Client: The target is a Knr4/Smi1-like domain-containing protein from Rhizobium, and the site spans strands, loops and a stretch of helix.

Target sequence: MLGKLQHGYQLPGASLSEIEACEASLSIILREEYKTFLRISNGFNDEVGQGYLVLWSVAELAKADGYELFEFQTGQFLIGSNGGPTAYGIIGENYISIPFVFAGAWSDEVRVLGQTFDEFIEAIEAGEGS

Starting minibinder, 76 residues: MIEEIRDENGRPVAIVRGEADGLTHDIIIRREGLVEYSFSGPNAPSHIVEPPPELVREARRVLREKRARWDREAAQ

Predicted starting complex, target first:
Amino acid sequence: MLGKLQHGYQLPGASLSEIEACEASLSIILREEYKTFLRISNGFNDEVGQGYLVLWSVAELAKADGYELFEFQTGQFLIGSNGGPTAYGIIGENYISIPFVFAGAWSDEVRVLGQTFDEFIEAIEAGEGS
Amino acid sequence: MIEEIRDENGRPVAIVRGEADGLTHDIIIRREGLVEYSFSGPNAPSHIVEPPPELVREARRVLREKRARWDREAAQ
């Protein structure tokens, strides 16, 4: 999981209780794979191959609600960005990208980057989430 | 704050600017393509900081208004 990210800016892992408090506060359920990442690394912020990857810490995940890109109650939520115009998120079993600013319907703007964290990171590394 | 300028080729650009957490945030809107984002300020961190959510919401409104107008102007 972290092999491709080990040289970036990141914080020590979050505790289980911090993650659970985050989920309760935001009324979301983070998939287990992503919670495993957060327990090892509480976010990330650096270049990854051809791309840039920001993954928010548990303390920062609340900002996702303020962007109002999705319906908050449907298991769709943001987890970070490319540090520019593109947000990253999770919809069901998919890691996705979506522009922060768009004119049409959000569902037309979503791109699936992968179904596993490793696939997601590989997509960013290849420049797909830019 | 919303500023409209022309780039080096005469194309319109809108800048939606806001202040948050000691930084100036710019969301840059062109007629086509993804919007761009930058931030600046004294002691800006070495890592990237995203635009504030309220600025993003404002930028979505501006994008719709400006691109609709720019498209009409280009069609004339």
């Amino acid at each position: 999981m972290l092999g491709k990210l080990q040289h970036g800016y990141q914080l020590p892992g979050a505790s289980l209780s911090e993650i659970e408090a985050c989920e309760a506060s935001l009324s979301i359920i983070l998939r287990e794979e992503y919670k495993t990442f957060l327990r090892i690394s509480n976010g990330f912020n650096d270049e990854v191959g051809q791309g840039y990857l920001v993954l928010w810490s548990v303390a920062e995940l609340a900002k996702a609600d303020g962007y109002e890109l999705f319906e908050f109650q449907t298991g769709q939520f943001l987890i970070g960005s490319n540090g520019g115009p593109t947000a990253y998120g999770i919809i069901g079993e998919n890691y996705i990208s979506i522009p922060f600013v768009f004119a049409g319907a959000w569902s037309d703007e979503v791109r699936v980057l992968g179904q596993t964290f490793d696939e997601f990171i590989e997509a960013i590394e290849a420049g797909e989430g830019s | 704050m919303i500023e409209e300028i022309r780039d080096e080729n005469g194309r319109p650009v809108a800048i939606v600017r806001g202040e948050a957490d000691g930084l100036t945030h710019d969301i840059i809107i062109r007629r086509e393509g993804l919007v761009e984002y930058s931030f600046s300020g004294p002691n800006a961190p070495s890592h990237i900081v995203e635009p504030p959510p309220e600025l993003v919401r404002e930028a979505r409104r501006v994008l719709r208004e400006k691109r609709a107008r720019w498209d009409r102007e280009a069609a004339q």

How do they meet?

Consultant: A binder loop lies against the target's Tyr52, Trp56 and Ser81. The helix that follows crosses the target's Tyr67 and its loop from Phe100 to Ala103. Nothing here is measured: the structures are computed, and each effect is judged from the predicted interface.

Client: With the start as the reference, what does V56I+R60V do?

Consultant: It is predicted to bind worse. Binder Ile56 keeps valine's contacts with target Tyr67 and Phe100. Binder Val60 still touches target Val101, but cannot make arginine's hydrogen bonds to the backbone of Tyr67 and Phe100, which may contribute to the loss.

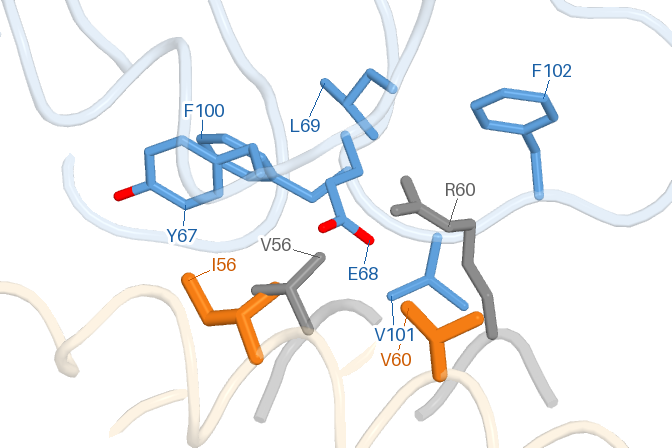
V56I+R60V near target Tyr67, Phe100 and Val101, with old side chains gray, new ones orange and target residues blue. The close-ups each come from a single predicted structure, whose polar contacts are dashed; only those that persist from model to model count as bonds in the text.

Client: What about R57E+R60M?

Consultant: Predicted binding is about the same, so the reference stays. Binder Glu57 loses arginine's hydrogen bond to target Gly66 and sits near the like-charged Glu68. Binder Met60 also gives up backbone bonds, but lies against target Val101 and Phe102. A long, flexible hydrophobic chain may compensate through packing.

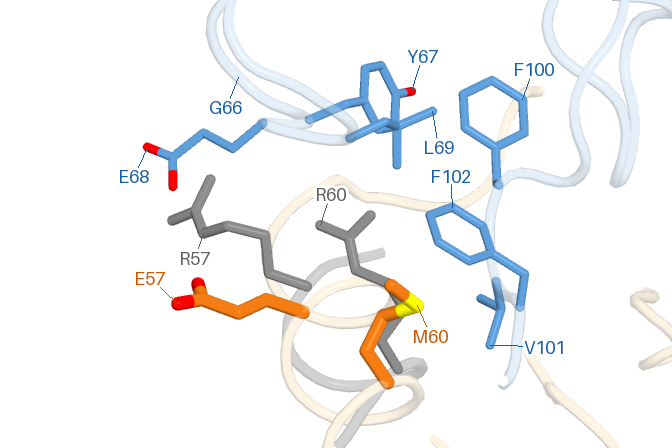
R57E+R60M beside target Glu68, Val101 and Phe102.

Client: And I48T+R57K?

Consultant: This design is predicted to bind far worse, and has no reliable placement on the target. In the reference, binder Ile48 rests on target Tyr52 and Gly83, while binder Arg57 bonds to the backbone of target Gly66. Threonine may cover its patch too poorly, but neither mutation is isolated.

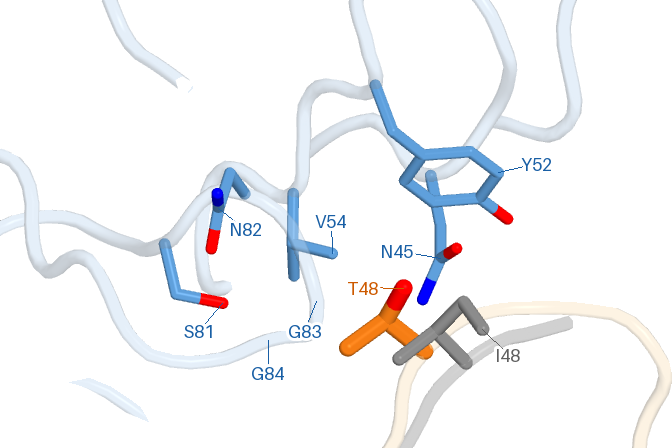
I48T overlaid on the reference pose, near target Asn45, Tyr52 and Gly83.

Client: How does L34V+V56I fare?

Consultant: The pair is predicted to be harmless, without a gain to carry forward. Binder residue 34 moves from target Pro99 to Pro85 and Val101, and binder Ile56 again keeps valine's partners. Since V56I is tolerated here, R60V is the likelier cause of the first design's loss.

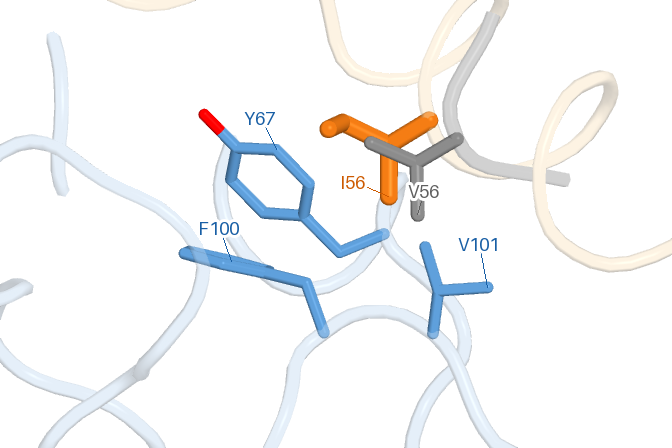
V56I against target Tyr67, Phe100 and Val101.

Client: What happens with R57K+R60I?

Consultant: It is predicted to bind worse. Binder Lys57 trades the bond to target Gly66 for a salt bridge with Glu68. Binder Ile60 touches target Val101 but loses both backbone bonds. Isoleucine and valine branch close to the backbone, so they may suit this helical position less well than methionine or arginine.

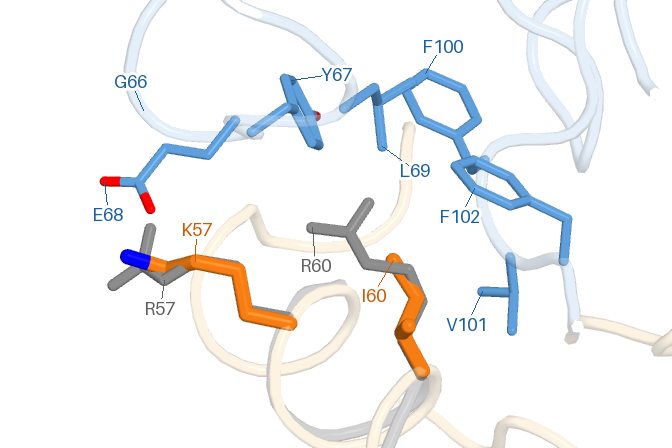
R57K+R60I near target Gly66, Glu68 and Val101.

Client: And R60E+R64D?

Consultant: Those mutations are predicted to be very harmful, leaving no dependable bound arrangement. Both binder arginines donate hydrogen bonds to the target backbone, at Tyr67, Phe100 and Ala103. Carboxylates cannot do that, and target Glu68 may repel an acid nearby.

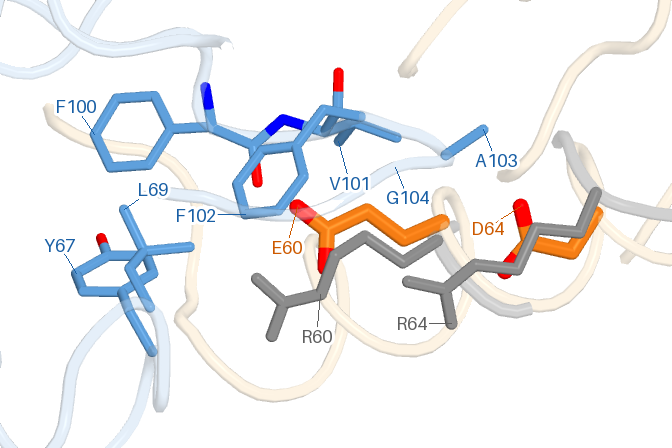
R60E+R64D overlaid on the reference pose, by target Tyr67, Phe100 and Ala103.

Client: What does E50L+P53Q give?

Consultant: No real change is predicted, and the reference holds. Binder Glu50 hydrogen-bonds to target Trp56 and Ser81 and pairs with Lys63, whereas leucine only leans on Trp56. Binder Gln53 keeps proline's contacts with target Gly66 and Tyr67 and adds a bond to the Lys63 backbone, perhaps offsetting that loss.

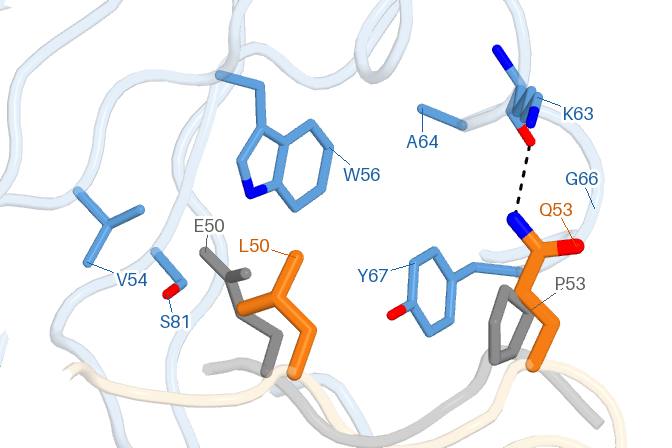
E50L+P53Q among target Trp56, Lys63, Tyr67 and Ser81.

Client: How about E50I+R57S?

Consultant: That design is predicted to bind worse. Binder Ile50 leaves glutamate's polar partners for target Tyr67, Gly84 and Phe100. Binder Ser57 only grazes target Tyr67, losing arginine's contacts with Gly66 and Glu68. Binder Ile48 also loses target Asn45 and Tyr52, suggesting that the loop shifts.

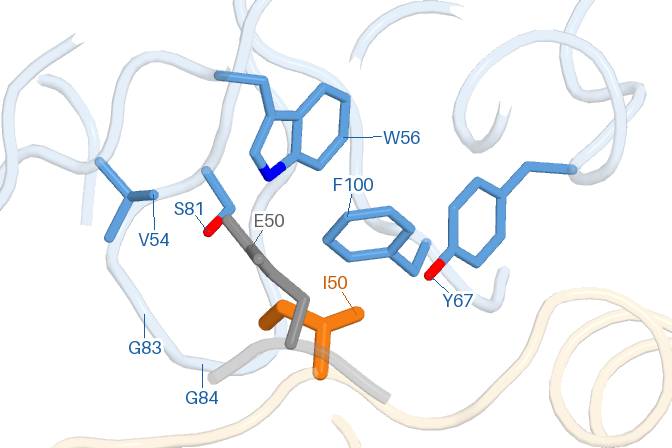
E50I with target Trp56, Tyr67, Gly84 and Phe100.

Client: And I48R+A59R?

Consultant: It is predicted to bind better and becomes the reference. Binder Arg48 keeps isoleucine's contacts with target Tyr52 and Gly83, plausibly because arginine's long chain can lie along an aromatic ring. Binder Arg59 still meets target Val101 and adds a bond to the Phe102 backbone. Either mutation could be responsible.

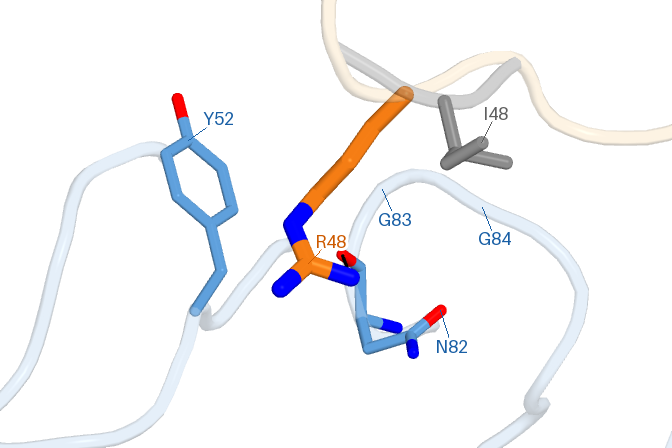
I48R near target Tyr52, Asn82 and Gly83, with the earlier binder overlaid on this design's pose.

Client: From there, what does P51V+L63N do?

Consultant: Predicted binding is far worse, with no clear docking position. In the reference, binder Pro51 touches target Phe100 and bonds through its backbone to Tyr67, while binder Leu63 meets target Ala103. Losing proline's rigidity, leucine's hydrophobic surface or both could explain it.

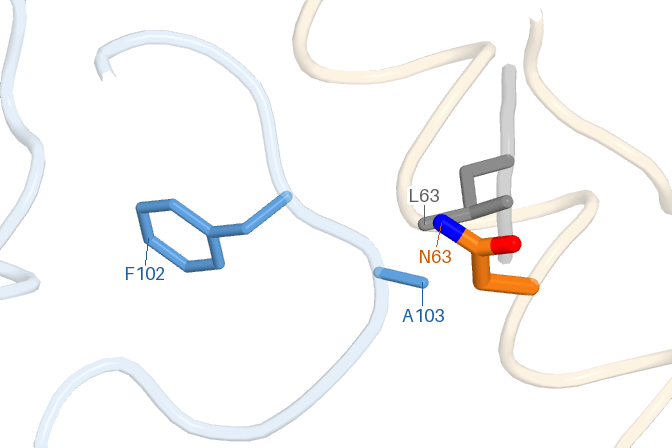
L63N overlaid on the reference pose, beside target Phe102 and Ala103.

Client: What about E50V+R60D?

Consultant: This pair is predicted to be very harmful, and its placement is uncertain. Valine cannot keep binder Glu50's bonds to target Trp56 and Ser81. In this reference, binder Arg60 forms a salt bridge with target Glu68, so aspartate probably turns attraction into repulsion.

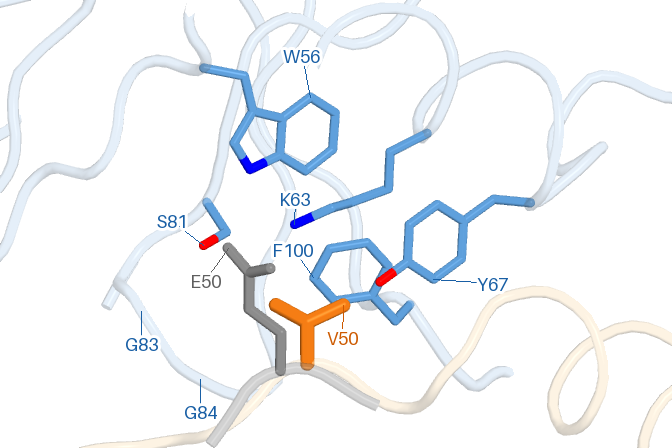
E50V overlaid on the reference pose, near target Trp56, Lys63 and Ser81.

Client: And V56W+R57N?

Consultant: It is predicted to bind far worse, with no trustworthy new contacts to read. Binder Val56 fits against target Tyr67 and Phe100, where tryptophan may be too bulky. Asparagine also lacks the reach that lets binder Arg57 span target Gly66 to Glu68.

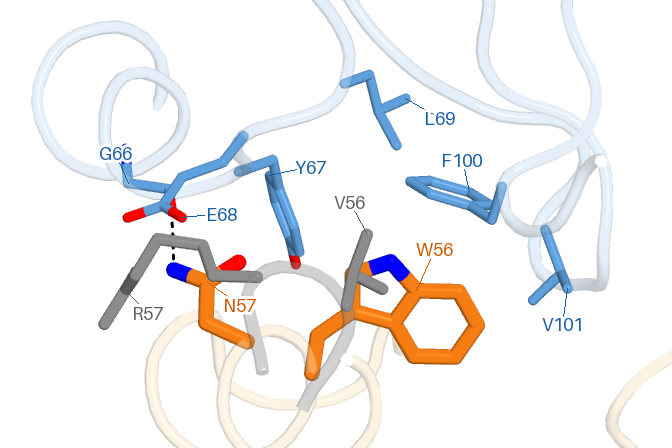
V56W+R57N by target Gly66, Tyr67, Glu68 and Phe100.

Client: How does V49H+V56Y compare?

Consultant: Far worse binding is predicted. Binder residue 49 loses its backbone bond with target Gly83 and hardly reaches the target. Binder Tyr56 keeps target Tyr67 and Phe100, adding Val101 and a bond to Gly84. Accommodating the ring may displace the binder loop, though histidine could also be responsible.

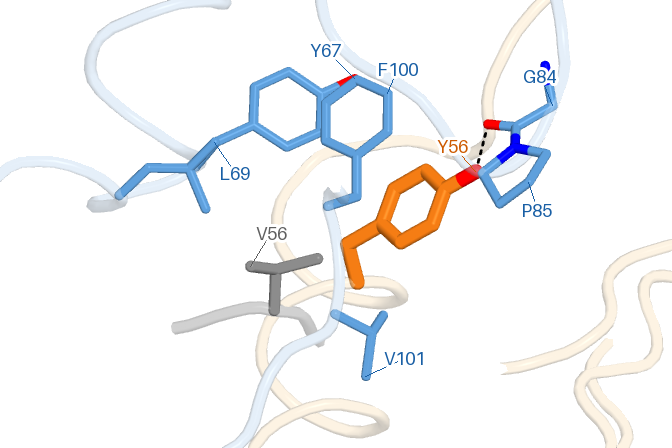
V56Y among target Tyr67, Gly84, Phe100 and Val101.

Client: What of R48V+E50D?

Consultant: These mutations are predicted to be very harmful, and no convincing complex emerges. Both shorten binder side chains. Valine may cover target Tyr52 and Gly83 less well than arginine, and aspartate may place its charge poorly for target Trp56, Ser81 and Lys63.

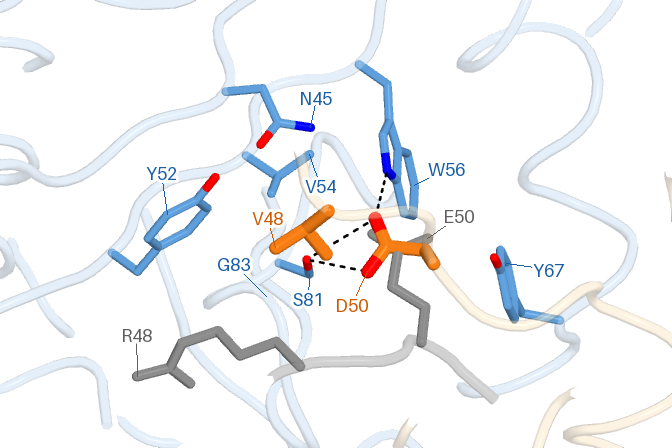
R48V+E50D near target Tyr52, Trp56, Ser81 and Gly83.

Client: And S38R+R59A?

Consultant: The pair is predicted to be helpful, making this the reference. The contacts at these positions don't explain why. Binder residue 38 has no steady target contact before or after, and binder Ala59 keeps target Val101 while dropping the Phe102 bond. Binder Arg59 thus looks dispensable, which points toward I48R for the earlier gain.

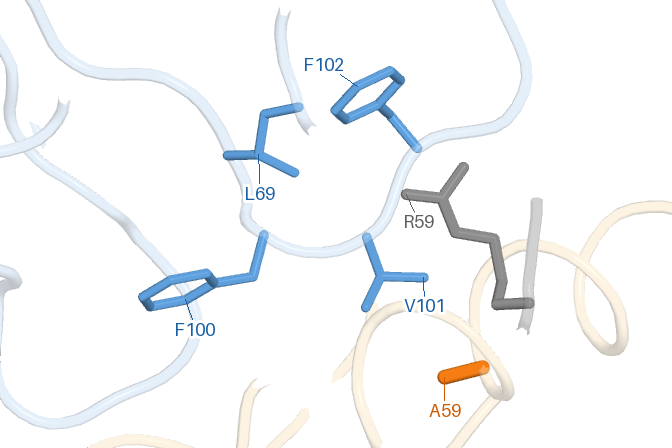
R59A beside target Val101 and Phe102.

Client: What does R48I+R60V do?

Consultant: It is predicted to bind far worse. In this reference, binder Arg48 bonds through its backbone to target Asn45 and Tyr52, and also bonds to the Asn82 backbone. Isoleucine retains only the packing against target Tyr52 and Gly83. Binder Val60 keeps target Val101, but loses Phe102 and the bonds to Tyr67 and Phe100. Both mutations probably contribute.

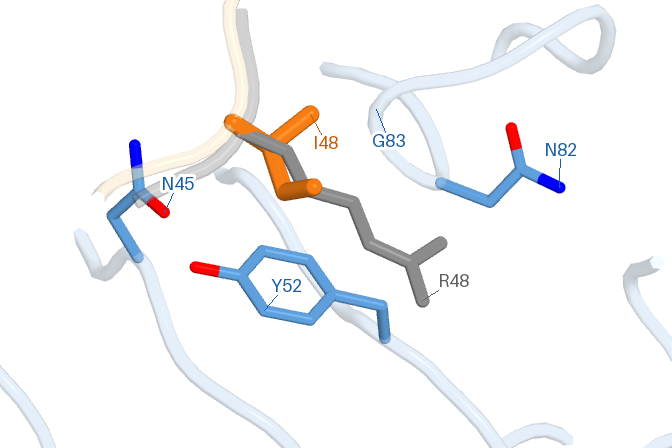
R48I with target Asn45, Tyr52, Asn82 and Gly83.

Client: How about E50S+R64I?

Consultant: This design is predicted to bind better, and both mutations are kept. Binder Ser50 gives up the salt bridge with target Lys63 but bonds to both Trp56 and Ser81, where this reference's glutamate bonds only to Trp56. A small hydroxyl may fit that spot more neatly. Binder Ile64 stays against target Ala103 without arginine's backbone bond. The credit cannot be divided between them.

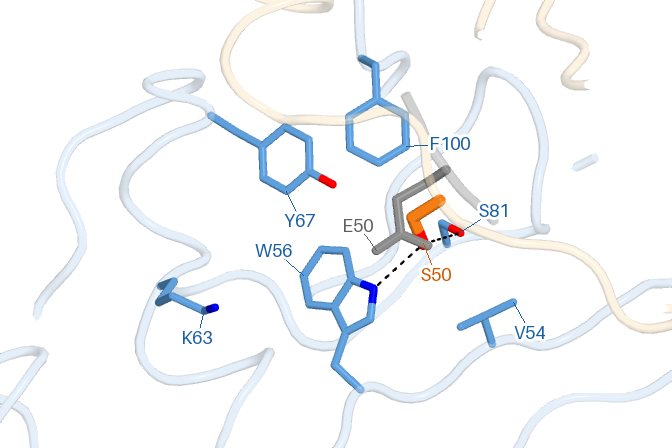
E50S near target Trp56, Lys63 and Ser81.

Client: Which design is best overall?

Consultant: That one, which differs from the start by S38R+I48R+E50S+R64I. It is predicted to bind far better than the start, with a confidently modelled interface.

Its sequence: MIEEIRDENGRPVAIVRGEADGLTHDIIIRREGLVEYRFSGPNAPSHRVSPPPELVREARRVLIEKRARWDREAAQ

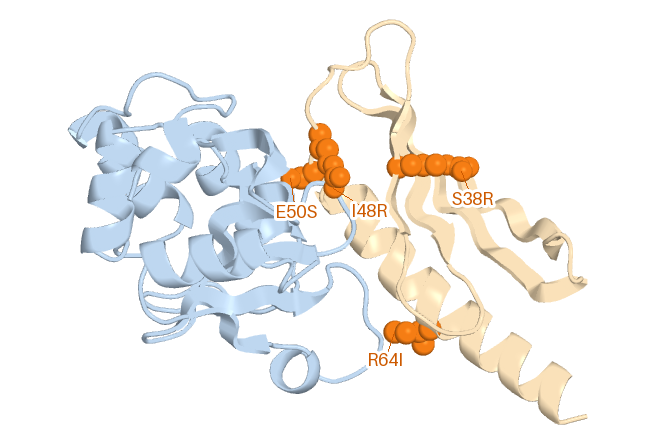
The whole final complex, with the target pale blue, the binder pale orange and side chains that differ from the start as orange spheres.

Client: So what does this target want from a binder?

Consultant: The mutations come in pairs, so single-position preferences are inferences. In the binder loop, the predictions favor Arg48 along target Tyr52 and Gly83, a small hydrogen-bonding Ser50 at target Trp56 and Ser81, and keeping Pro51 by target Tyr67 and Phe100.

On the binder helix, they favor a compact hydrophobic residue at 56 against target Tyr67 and Phe100, and a long arginine or methionine at 60 by target Val101 and Phe102. Binder Leu63 and Ile64 extend the nonpolar contact to target Ala103. Binder Arg57 bonds to target Gly66, though it appears replaceable.

The predictions disfavor binders with large aromatics at 56, valine, isoleucine or acids at 60, threonine or valine at 48, and valine, isoleucine or aspartate at 50.